# Substitutions in a minibinder against a pyridoxamine 5'-phosphate oxidase domain protein

The target was a pyridoxamine 5'-phosphate oxidase N-terminal domain-containing protein from Actinomycetota.

Target sequence: MTDSENLDGCTLTENELEELFKKQVEGTFMWVNKDGQPFGVITYYLWSDGSFWFTCAEKRARVSAIRRNGYASFCITSKGTDLGTGKTASFRGPCKIHHDQSVLDWVLPEIARACRPESEEGAQEVFEHINTPNRIVLELTPEYRFDFDSAKMWERSGKRVPPGRYSGNSGGKSI

Starting minibinder: MTKEEAEEWIADAQEFLEKVLKNPGRYMSDLNIAISNLFEDINAADKKDPVQAESREKLLDTLAEIREKLS

Predicted complex (target, then binder):
């Protein structure tokens, strides 16, 4: 049986992953609600210290879900960046909720800078917007990664990269 | 969702809608995130609770406003 989801040479290198994380400013954060159904939202993030960091108001449904089940998923794609289309990285792992000011004090400015790397004014705008009462931080520590670069798949096949969007597969792996 | 929470989230989305209308390239990601948050809150609302049901309708009205103004 051929494992089409584990295509050698079609995954991202560590340098490519780091570049993707730095060039993209948003991704999909996903959780499971009280009825066992998945849901996801687009959110800003920070990649630091081996984890993805997010912020939101404590009252959001995602926070209740993580309090109930401290496990989440996060997906990033290259679309909208100068890296071209076709790069995707998806993660899942334990997710912690942080309420203490010491975590907020370093994470919120860093998220703001990641969202607006081109200007201090833009970063300050984001920071002022997110730095509100009852704000919390979510820390997702990936334990499983699923990544894929469809351009590499097309190059391996000897075919031209098709125009537009398509979905590809790569094998999952523990991190 | 309380009435106060809904008002806060609506105001947030309207703020970014205003910014996008003035500078579309700069603020579109902010608006996308605000829209995504509104969908999260709409989905979580208890339609059997009159206050939450009313708040939910206001969030839906806000999404309709955004759609109209960006079309």
């Amino acid at each position: 049986m051929t494992d089409s989801e584990n295509l050698d040479g079609c995954t991202l290198t560590e340098n490519e992953l780091e570049e993707l994380f730095k060039k993209q400013v948003e991704g999909t954060f996903m959780w499971v609600n009280k009825d066992g159904q998945p849901f996801g939202v687009i959110t800003y993030y920070l990649w630091s210290d081996g984890s993805f960091w997010f912020t939101c108001a404590e009252k959001r449904a995602r926070v209740s879900a993580i309090r109930r089940n401290g496990y989440a998923s996060f997906c990033i794609t290259s679309k909208g960046t100068d890296l071209g289309t076709g790069k995707t990285a998806s993660f899942r792992g334990p997710c912690k909720i942080h309420h203490d000011q010491s975590v907020l004090d370093w994470v919120l400015p860093e998220i703001a800078r990641a969202c607006r790397p081109e200007s201090e004014e833009g970063a300050q705008e984001v920071f002022e917007h997110i730095n509100t009462p009852n704000r919390i931080v979510l820390e997702l520590t990936p334990e499983y990664r699923f990544d894929f670069d469809s351009a590499k798949m097309w190059e391996r096949s000897g075919k031209r990269v098709p125009p537009g969007r398509y979905s590809g597969n790569s094998g999952g792996k523990s991190i | 969702m309380t009435k106060e929470e809904a008002e806060e989230w609506i105001a947030d989305a309207q703020e970014f809608l205003e910014k996008v209308l003035k500078n579309p390239g700069r603020y579109m990601s902010d608006l996308n995130i605000a829209i995504s948050n509104l969908f999260e809150d709409i989905n979580a609302a208890d339609k059997k609770d009159p206050v939450q049901a009313e708040s939910r309708e206001k969030l839906l009205d806000t999404l309709a406003e955004i759609r109209e103004k960006l079309s």

The structures and binding effects described here were computed rather than measured, and they could be mistaken.

1. The first mutant carried p.Glu40Tyr, in the binder's second helix. Glu40 had rested against the target's Trp31, Val41, Arg60, Ala61 and Arg62, with hydrogen bonds to the backbone of the last two and a salt bridge to Arg62. The substitution was predicted to be harmful, so the starting sequence remained the working design. The mutant could not be placed reliably on the target, but a bulky, uncharged ring probably could not replace a carboxylate that paired with both backbone and arginine.

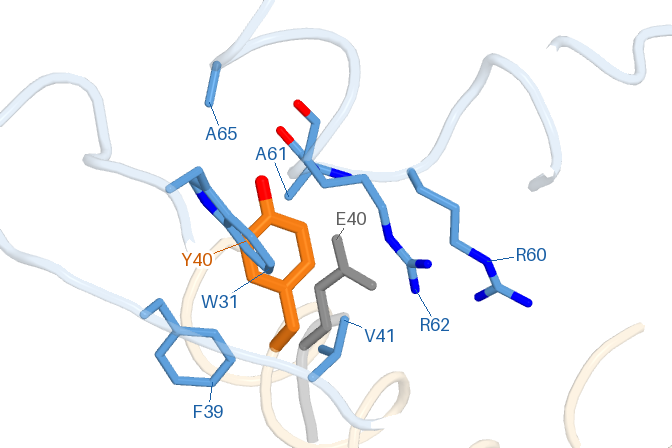
Binder p.Glu40Tyr is overlaid on the earlier pose near target Trp31, Val41, Arg60, Ala61 and Arg62, with the old side chain gray, the new one orange and target residues blue. These views use one predicted model apiece and draw its polar contacts as dashes; some don't hold up in repeat predictions, and the text doesn't count them.

2. One turn back along the same helix, p.Ser36Val replaced a serine that touched target Val41 and Ile42 and hydrogen-bonded to the Ile42 backbone. This was predicted to be deleterious, and serine stayed. No trustworthy model of the complex emerged. Valine has no hydroxyl and is branched close to the main chain, so it may have both removed the bond and crowded a tight spot.

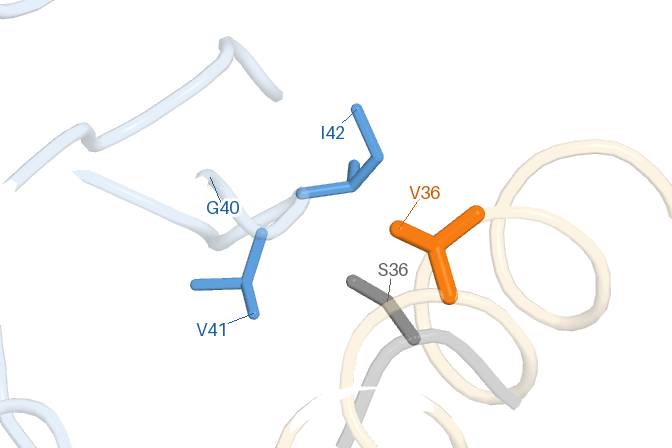
Binder p.Ser36Val is laid onto the earlier pose beside target Gly40, Val41 and Ile42.

3. In the first helix, p.Glu5Asp shortened a side chain that lay against target Lys59 and formed a salt bridge with it. Predicted to be beneficial, this mutant became the working design. Asp5 kept the salt bridge with less packing. A shorter acid might pair with lysine at a smaller cost in flexibility, although the contacts alone did not explain the gain.

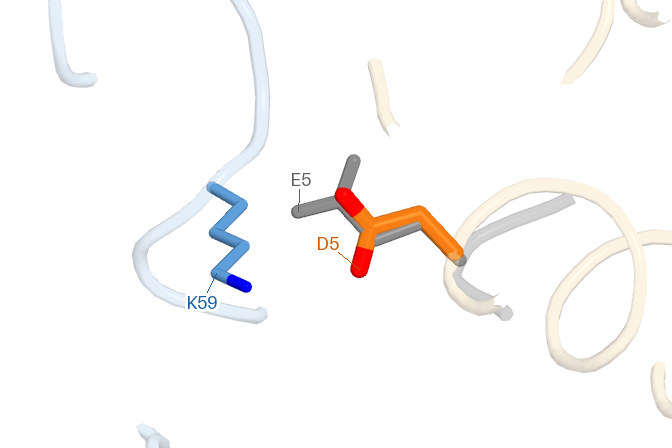
Binder p.Glu5Asp is shown with target Lys59.

4. The substitution p.Asp30Glu lengthened an acid in the second helix, where Asp30 had made a hydrogen bond to target Tyr44 and a salt bridge to target Arg116. The change was predicted to be neutral and was not adopted. Glu30 preserved both interactions and leaned on Tyr44, while binder Arg26 gained a backbone hydrogen bond to Arg116. The site apparently accommodated either acid about equally.

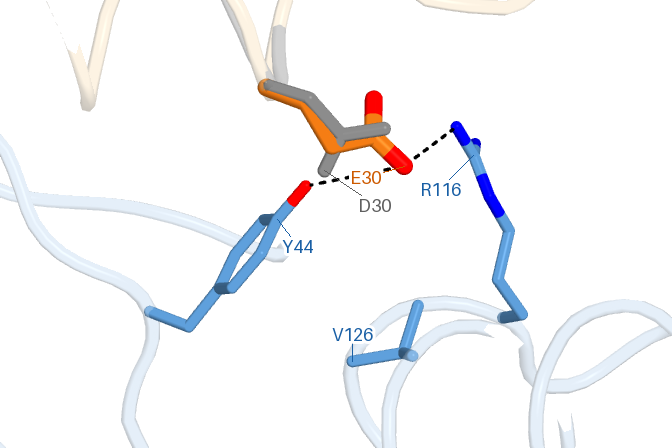
Binder p.Asp30Glu appears among target Tyr44, Arg116 and Val126.

5. With p.Glu40Trp, the largest side chain took the place of the glutamate bonded to target Ala61 and Arg62. The effect was predicted to be strongly harmful, and the working design kept Glu40. The mutant's position was too uncertain for its contacts to be read. An indole offers neither a negative charge nor oxygens to accept backbone hydrogen bonds, and it was probably hard to fit beside target Trp31 and Val41.

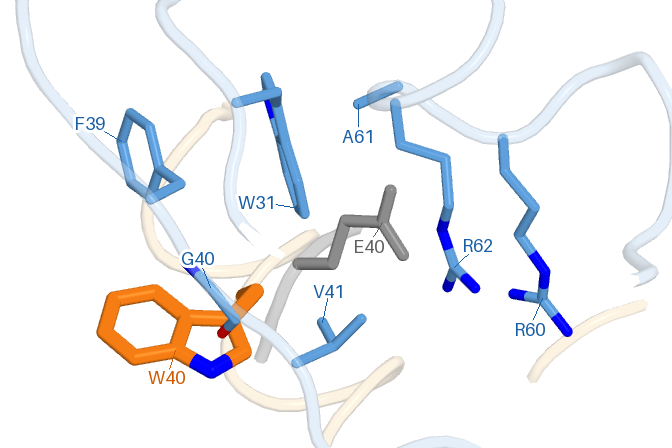
Binder p.Glu40Trp is shown with target Trp31, Phe39, Val41, Arg60, Ala61 and Arg62.

6. Next came p.Phe16Leu, at a first-helix position where the phenyl ring sat against target His129. It was predicted to be helpful and joined Asp5 in the working design. Leu16 still touched His129, and binder Trp9 now reached target Ala57. An aromatic ring was evidently unnecessary here, and the smaller hydrophobic residue may have let the helix settle more comfortably.

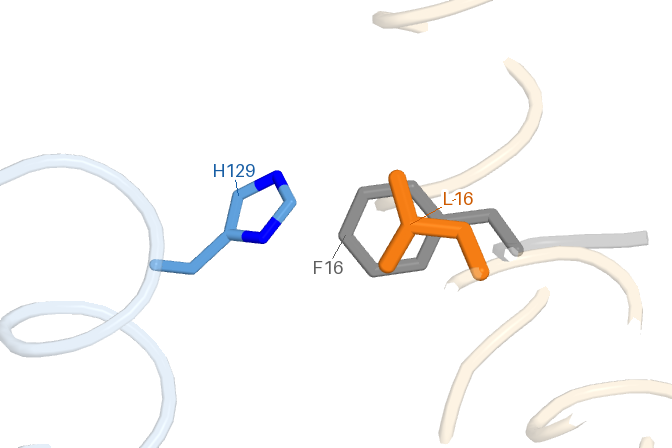
Binder p.Phe16Leu is drawn next to target His129.

7. The substitution p.Asp30Met put a flexible, nonpolar side chain in place of the aspartate that bonded to target Tyr44 and paired with target Arg116. This mutant was predicted to be beneficial and was carried forward. Met30 gave up the salt bridge and the side-chain hydrogen bond, kept a backbone hydrogen bond to Tyr44 and reached target His129. Elsewhere, binder Ser29 gained a hydrogen bond to Tyr44, and binder Asp41 settled against target Arg60. Nonpolar packing was probably worth more here than an acid, which must shed water to enter an interface.

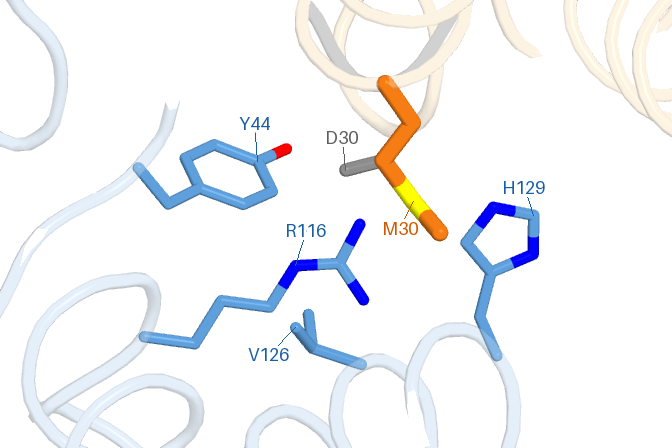
Binder p.Asp30Met is shown among target Tyr44, Arg116, Val126 and His129.

8. In p.Phe39Ala, the binder's second helix lost a ring that only grazed the target's own Phe39. The substitution was predicted to be severely deleterious and was set aside. No dependable binding arrangement was found, and so slight a contact did not account for so large an effect. The binder's phenylalanine may instead have supported its own fold, holding the neighbouring Glu40 in position.

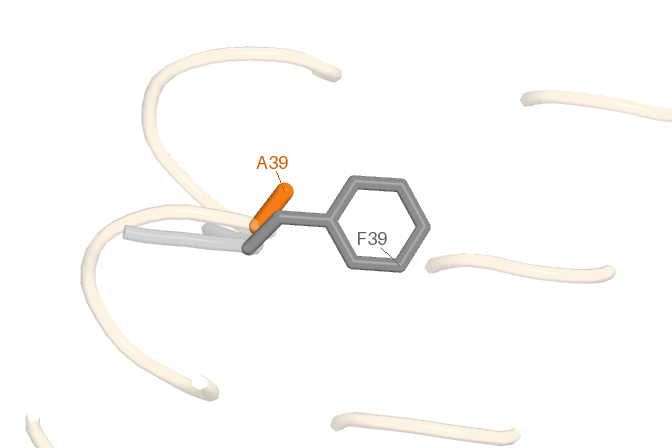
Binder p.Phe39Ala is shown with no target residue near enough to draw.

9. Binder Ser29, in the second helix, hydrogen-bonded to target Glu26 and Tyr44 before p.Ser29Arg made it long and positive. The exchange was predicted to be harmless but offered no advantage, so serine was retained. Arg29 formed a salt bridge with Glu26 and lay along target Val25 and Tyr44. These contacts seemed roughly to offset the hydrogen bonds that serine had supplied.

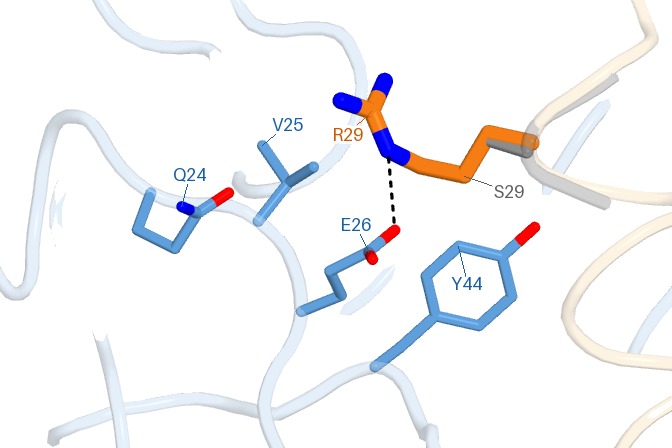
Binder p.Ser29Arg appears with target Gln24, Val25, Glu26 and Tyr44.

10. Back in the first helix, p.Trp9Arg replaced an indole that rested on target Ala57, Lys59 and Arg60. This was predicted to be harmful, and tryptophan stayed. Arg9 hydrogen-bonded to the Lys59 backbone and touched Arg60, bringing two positive charges together. Binder Asp5 and Glu40 lost their packing against target Lys59 and Phe39, respectively, and binder Asp12 lost its hydrogen bond to target His129. Losing the broad ring probably loosened the fit, perhaps with repulsion adding to the cost.

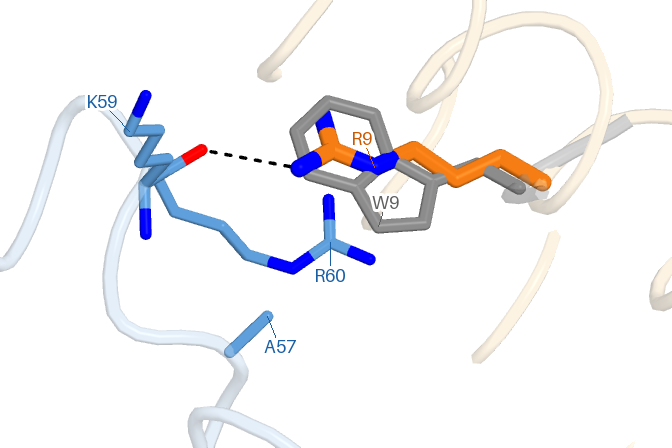
Binder p.Trp9Arg is drawn beside target Ala57, Lys59 and Arg60.

11. The substitution p.Met30Gln introduced a polar side chain of similar length where methionine touched target His129 and made a backbone hydrogen bond to target Tyr44. It was predicted to be strongly deleterious, leaving Met30 in place. Gln30 hydrogen-bonded to target Arg116 but made neither earlier contact. Binder Ser29 also lost its bond to Tyr44, and binder Glu40 and Asp41 no longer packed against target Phe39 and Arg60. Together with the two acids, this suggested that methionine's advantage lay in its nonpolar character more than its length.

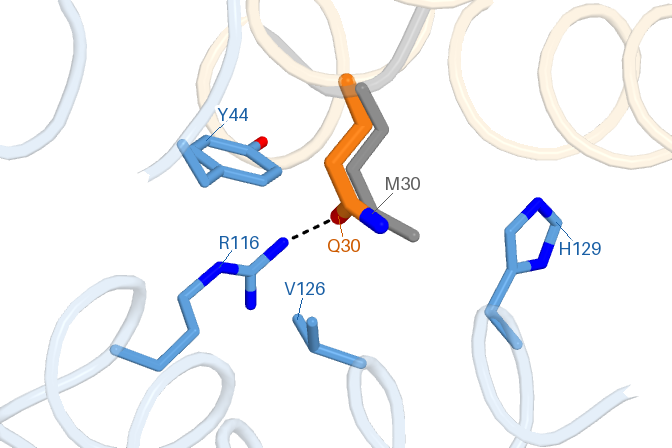
Binder p.Met30Gln is shown with target Tyr44, Arg116, Val126 and His129.

12. With p.Glu40Leu, a medium-sized hydrophobic residue replaced the glutamate, which by now touched target Phe39 as well as Trp31, Val41 and the Arg60 to Arg62 stretch. The mutant was predicted to be very harmful and was dropped. Its placement on the target was unresolved. Because leucine is close to glutamate in size, bulk alone was an unlikely explanation, and the missing charge and hydrogen bonds were the more plausible cause.

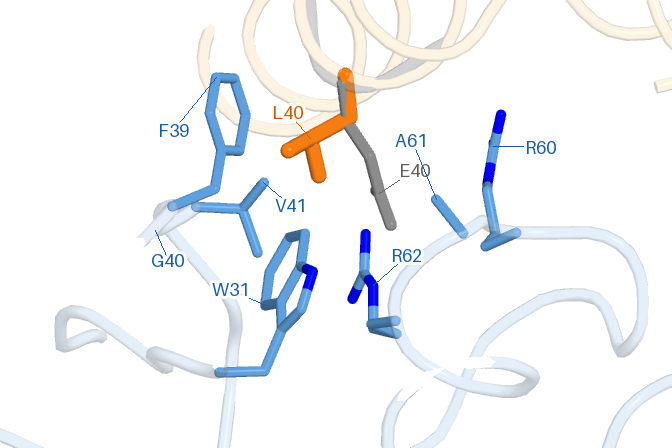
Binder p.Glu40Leu is overlaid on the earlier pose among target Trp31, Phe39, Val41, Arg60, Ala61 and Arg62.

13. The substitution p.Trp9Asp set a small acid where tryptophan had covered target Ala57, Lys59 and Arg60. Predicted to be severely harmful, it was not kept. Asp9 formed salt bridges with both Lys59 and Arg60, but the ring's packing vanished, as did that of binder Glu40 on target Phe39 and binder Asp41 on Arg60. Since neither charge could stand in for tryptophan, this patch appeared to reward a broad surface laid over its long side chains. Arginine had preserved some of that, which may explain its smaller penalty.

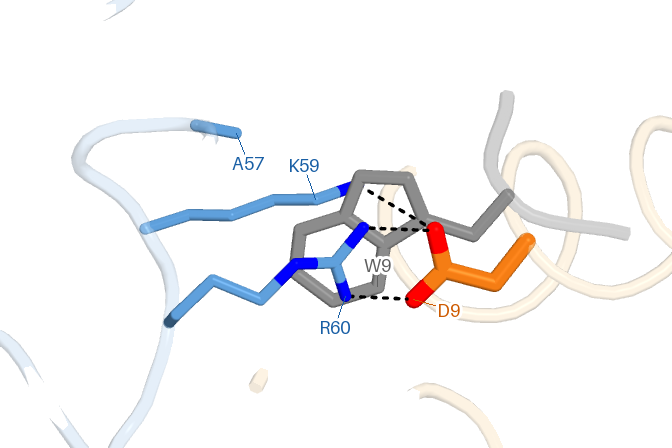
Binder p.Trp9Asp appears alongside target Ala57, Lys59 and Arg60.

14. In p.Glu40Phe, a phenyl ring replaced the carboxylate that held the backbone of target Ala61 and Arg62 and the charge of Arg62. The result was predicted to be highly deleterious, and the working design was unchanged. The modelled complex was too doubtful to interpret. Like tyrosine, tryptophan and leucine, phenylalanine lacked what this site probably favored: an acid able to cap the exposed backbone NH groups at the start of a target helix.

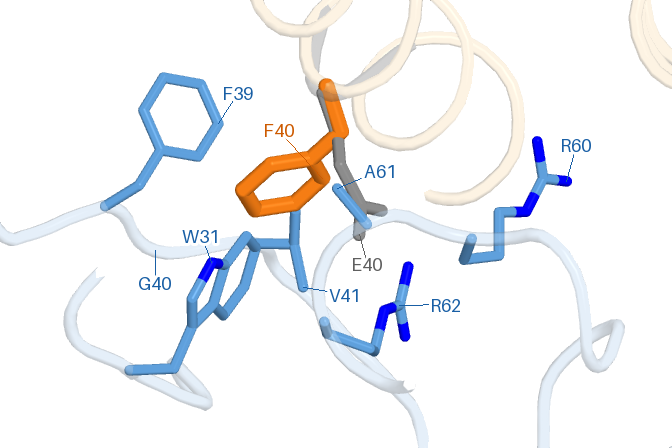
Binder p.Glu40Phe is laid onto the earlier pose with target Trp31, Phe39, Val41, Arg60, Ala61 and Arg62.

15. The first-helix substitution p.Glu8Asn removed the charge from a residue that only brushed target Thr132. It was predicted to be neutral, and Glu8 was left as it was. Asn8 made no consistent contact with the target. The position probably lay at the rim of the interface, where either polar side chain could face water.

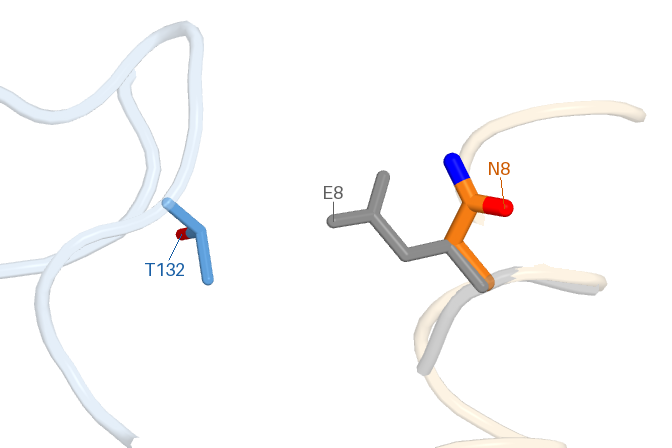
Binder p.Glu8Asn is shown near target Thr132.

16. Early in the second helix, p.Arg26Asp reversed a charge. Arg26 had formed a salt bridge with target Glu125 and, despite their like charges, lay against target Arg116 and made a backbone hydrogen bond to it. The reversal was predicted to be strongly harmful and was rejected. Asp26 retained only the backbone bond. Binder Met30 picked up target Val126, while binder Glu40 lost touch with target Phe39. The arginine's salt bridge and packing probably outweighed any repulsion from Arg116.

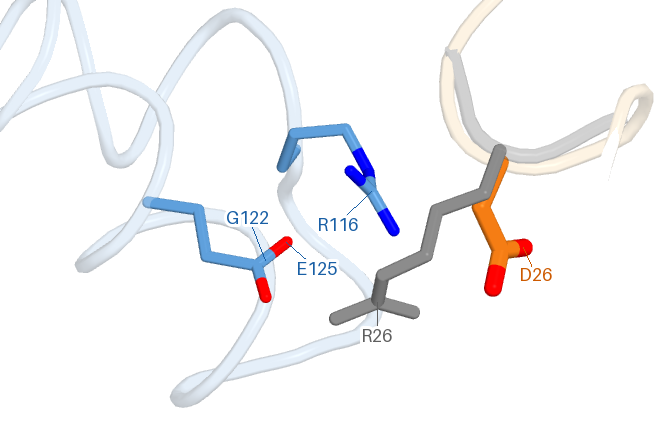
Binder p.Arg26Asp is drawn with target Arg116, Gly122 and Glu125.

17. The substitution p.Arg26Glu placed a longer acid at the same position, where arginine spanned target Arg116 and Glu125. This was predicted to be deleterious, so Arg26 remained. The binder's new glutamate kept the backbone bond to Arg116 but sat near the negative Glu125, and binder Met30 again touched target Val126. Both acids gave up the salt bridge to Glu125, the likely shared cost. The contacts did not make clear why glutamate fared less badly than aspartate.

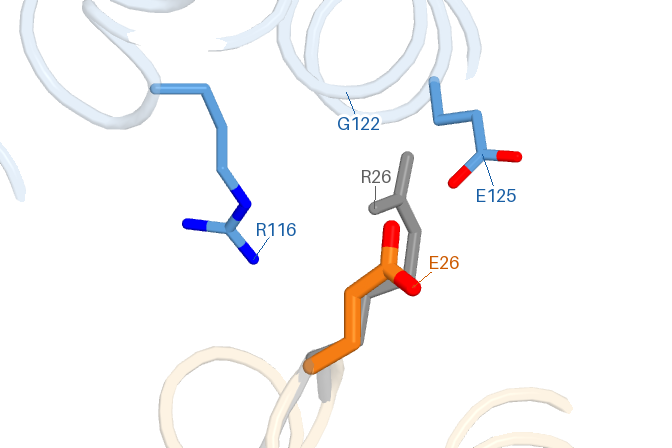
Binder p.Arg26Glu appears beside target Arg116, Gly122 and Glu125.

The best design overall combined p.Glu5Asp, p.Phe16Leu and p.Asp30Met. It was predicted to bind far better than the starting sequence, and its interface was modelled with confidence.

Final minibinder: MTKEDAEEWIADAQELLEKVLKNPGRYMSMLNIAISNLFEDINAADKKDPVQAESREKLLDTLAEIREKLS

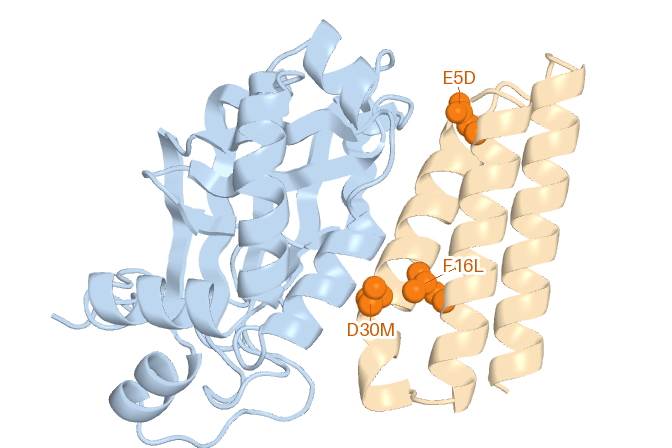
The whole final complex is shown with the target in pale blue, the binder in pale orange and the side chains that differ from the start as orange spheres.

The predictions favored a binder anchored by its second helix, with glutamate at position 40 meeting the backbone of target Ala61 and Arg62 and the charge of Arg62. They also favored a small hydroxyl at 36 for the target's Ile42 backbone, nonpolar methionine at 30 against target His129, and arginine at 26 opposite target Glu125. Binder Ile33 lay across the target strand from Ile42 to Tyr44, while binder Tyr27, Asn37, Asp41 and Asn43 added further contacts, though none of these was varied.

On the first helix, the preferred residues were tryptophan at 9, spread over target Ala57, Lys59 and Arg60, the shorter acid at 5 beside Lys59, and leucine at 16 beside target His129, to which binder Asp12 also hydrogen-bonded. Binder positions 8 and 29 each tolerated the one alternative tried.

The predictions argued against hydrophobic or aromatic residues at binder position 40, valine at 36, acids at 26 and a return to polar side chains at 30. They also discouraged trading Trp9 for a charge, even a complementary one, or trimming the binder's Phe39 to alanine merely because it made little contact with the target.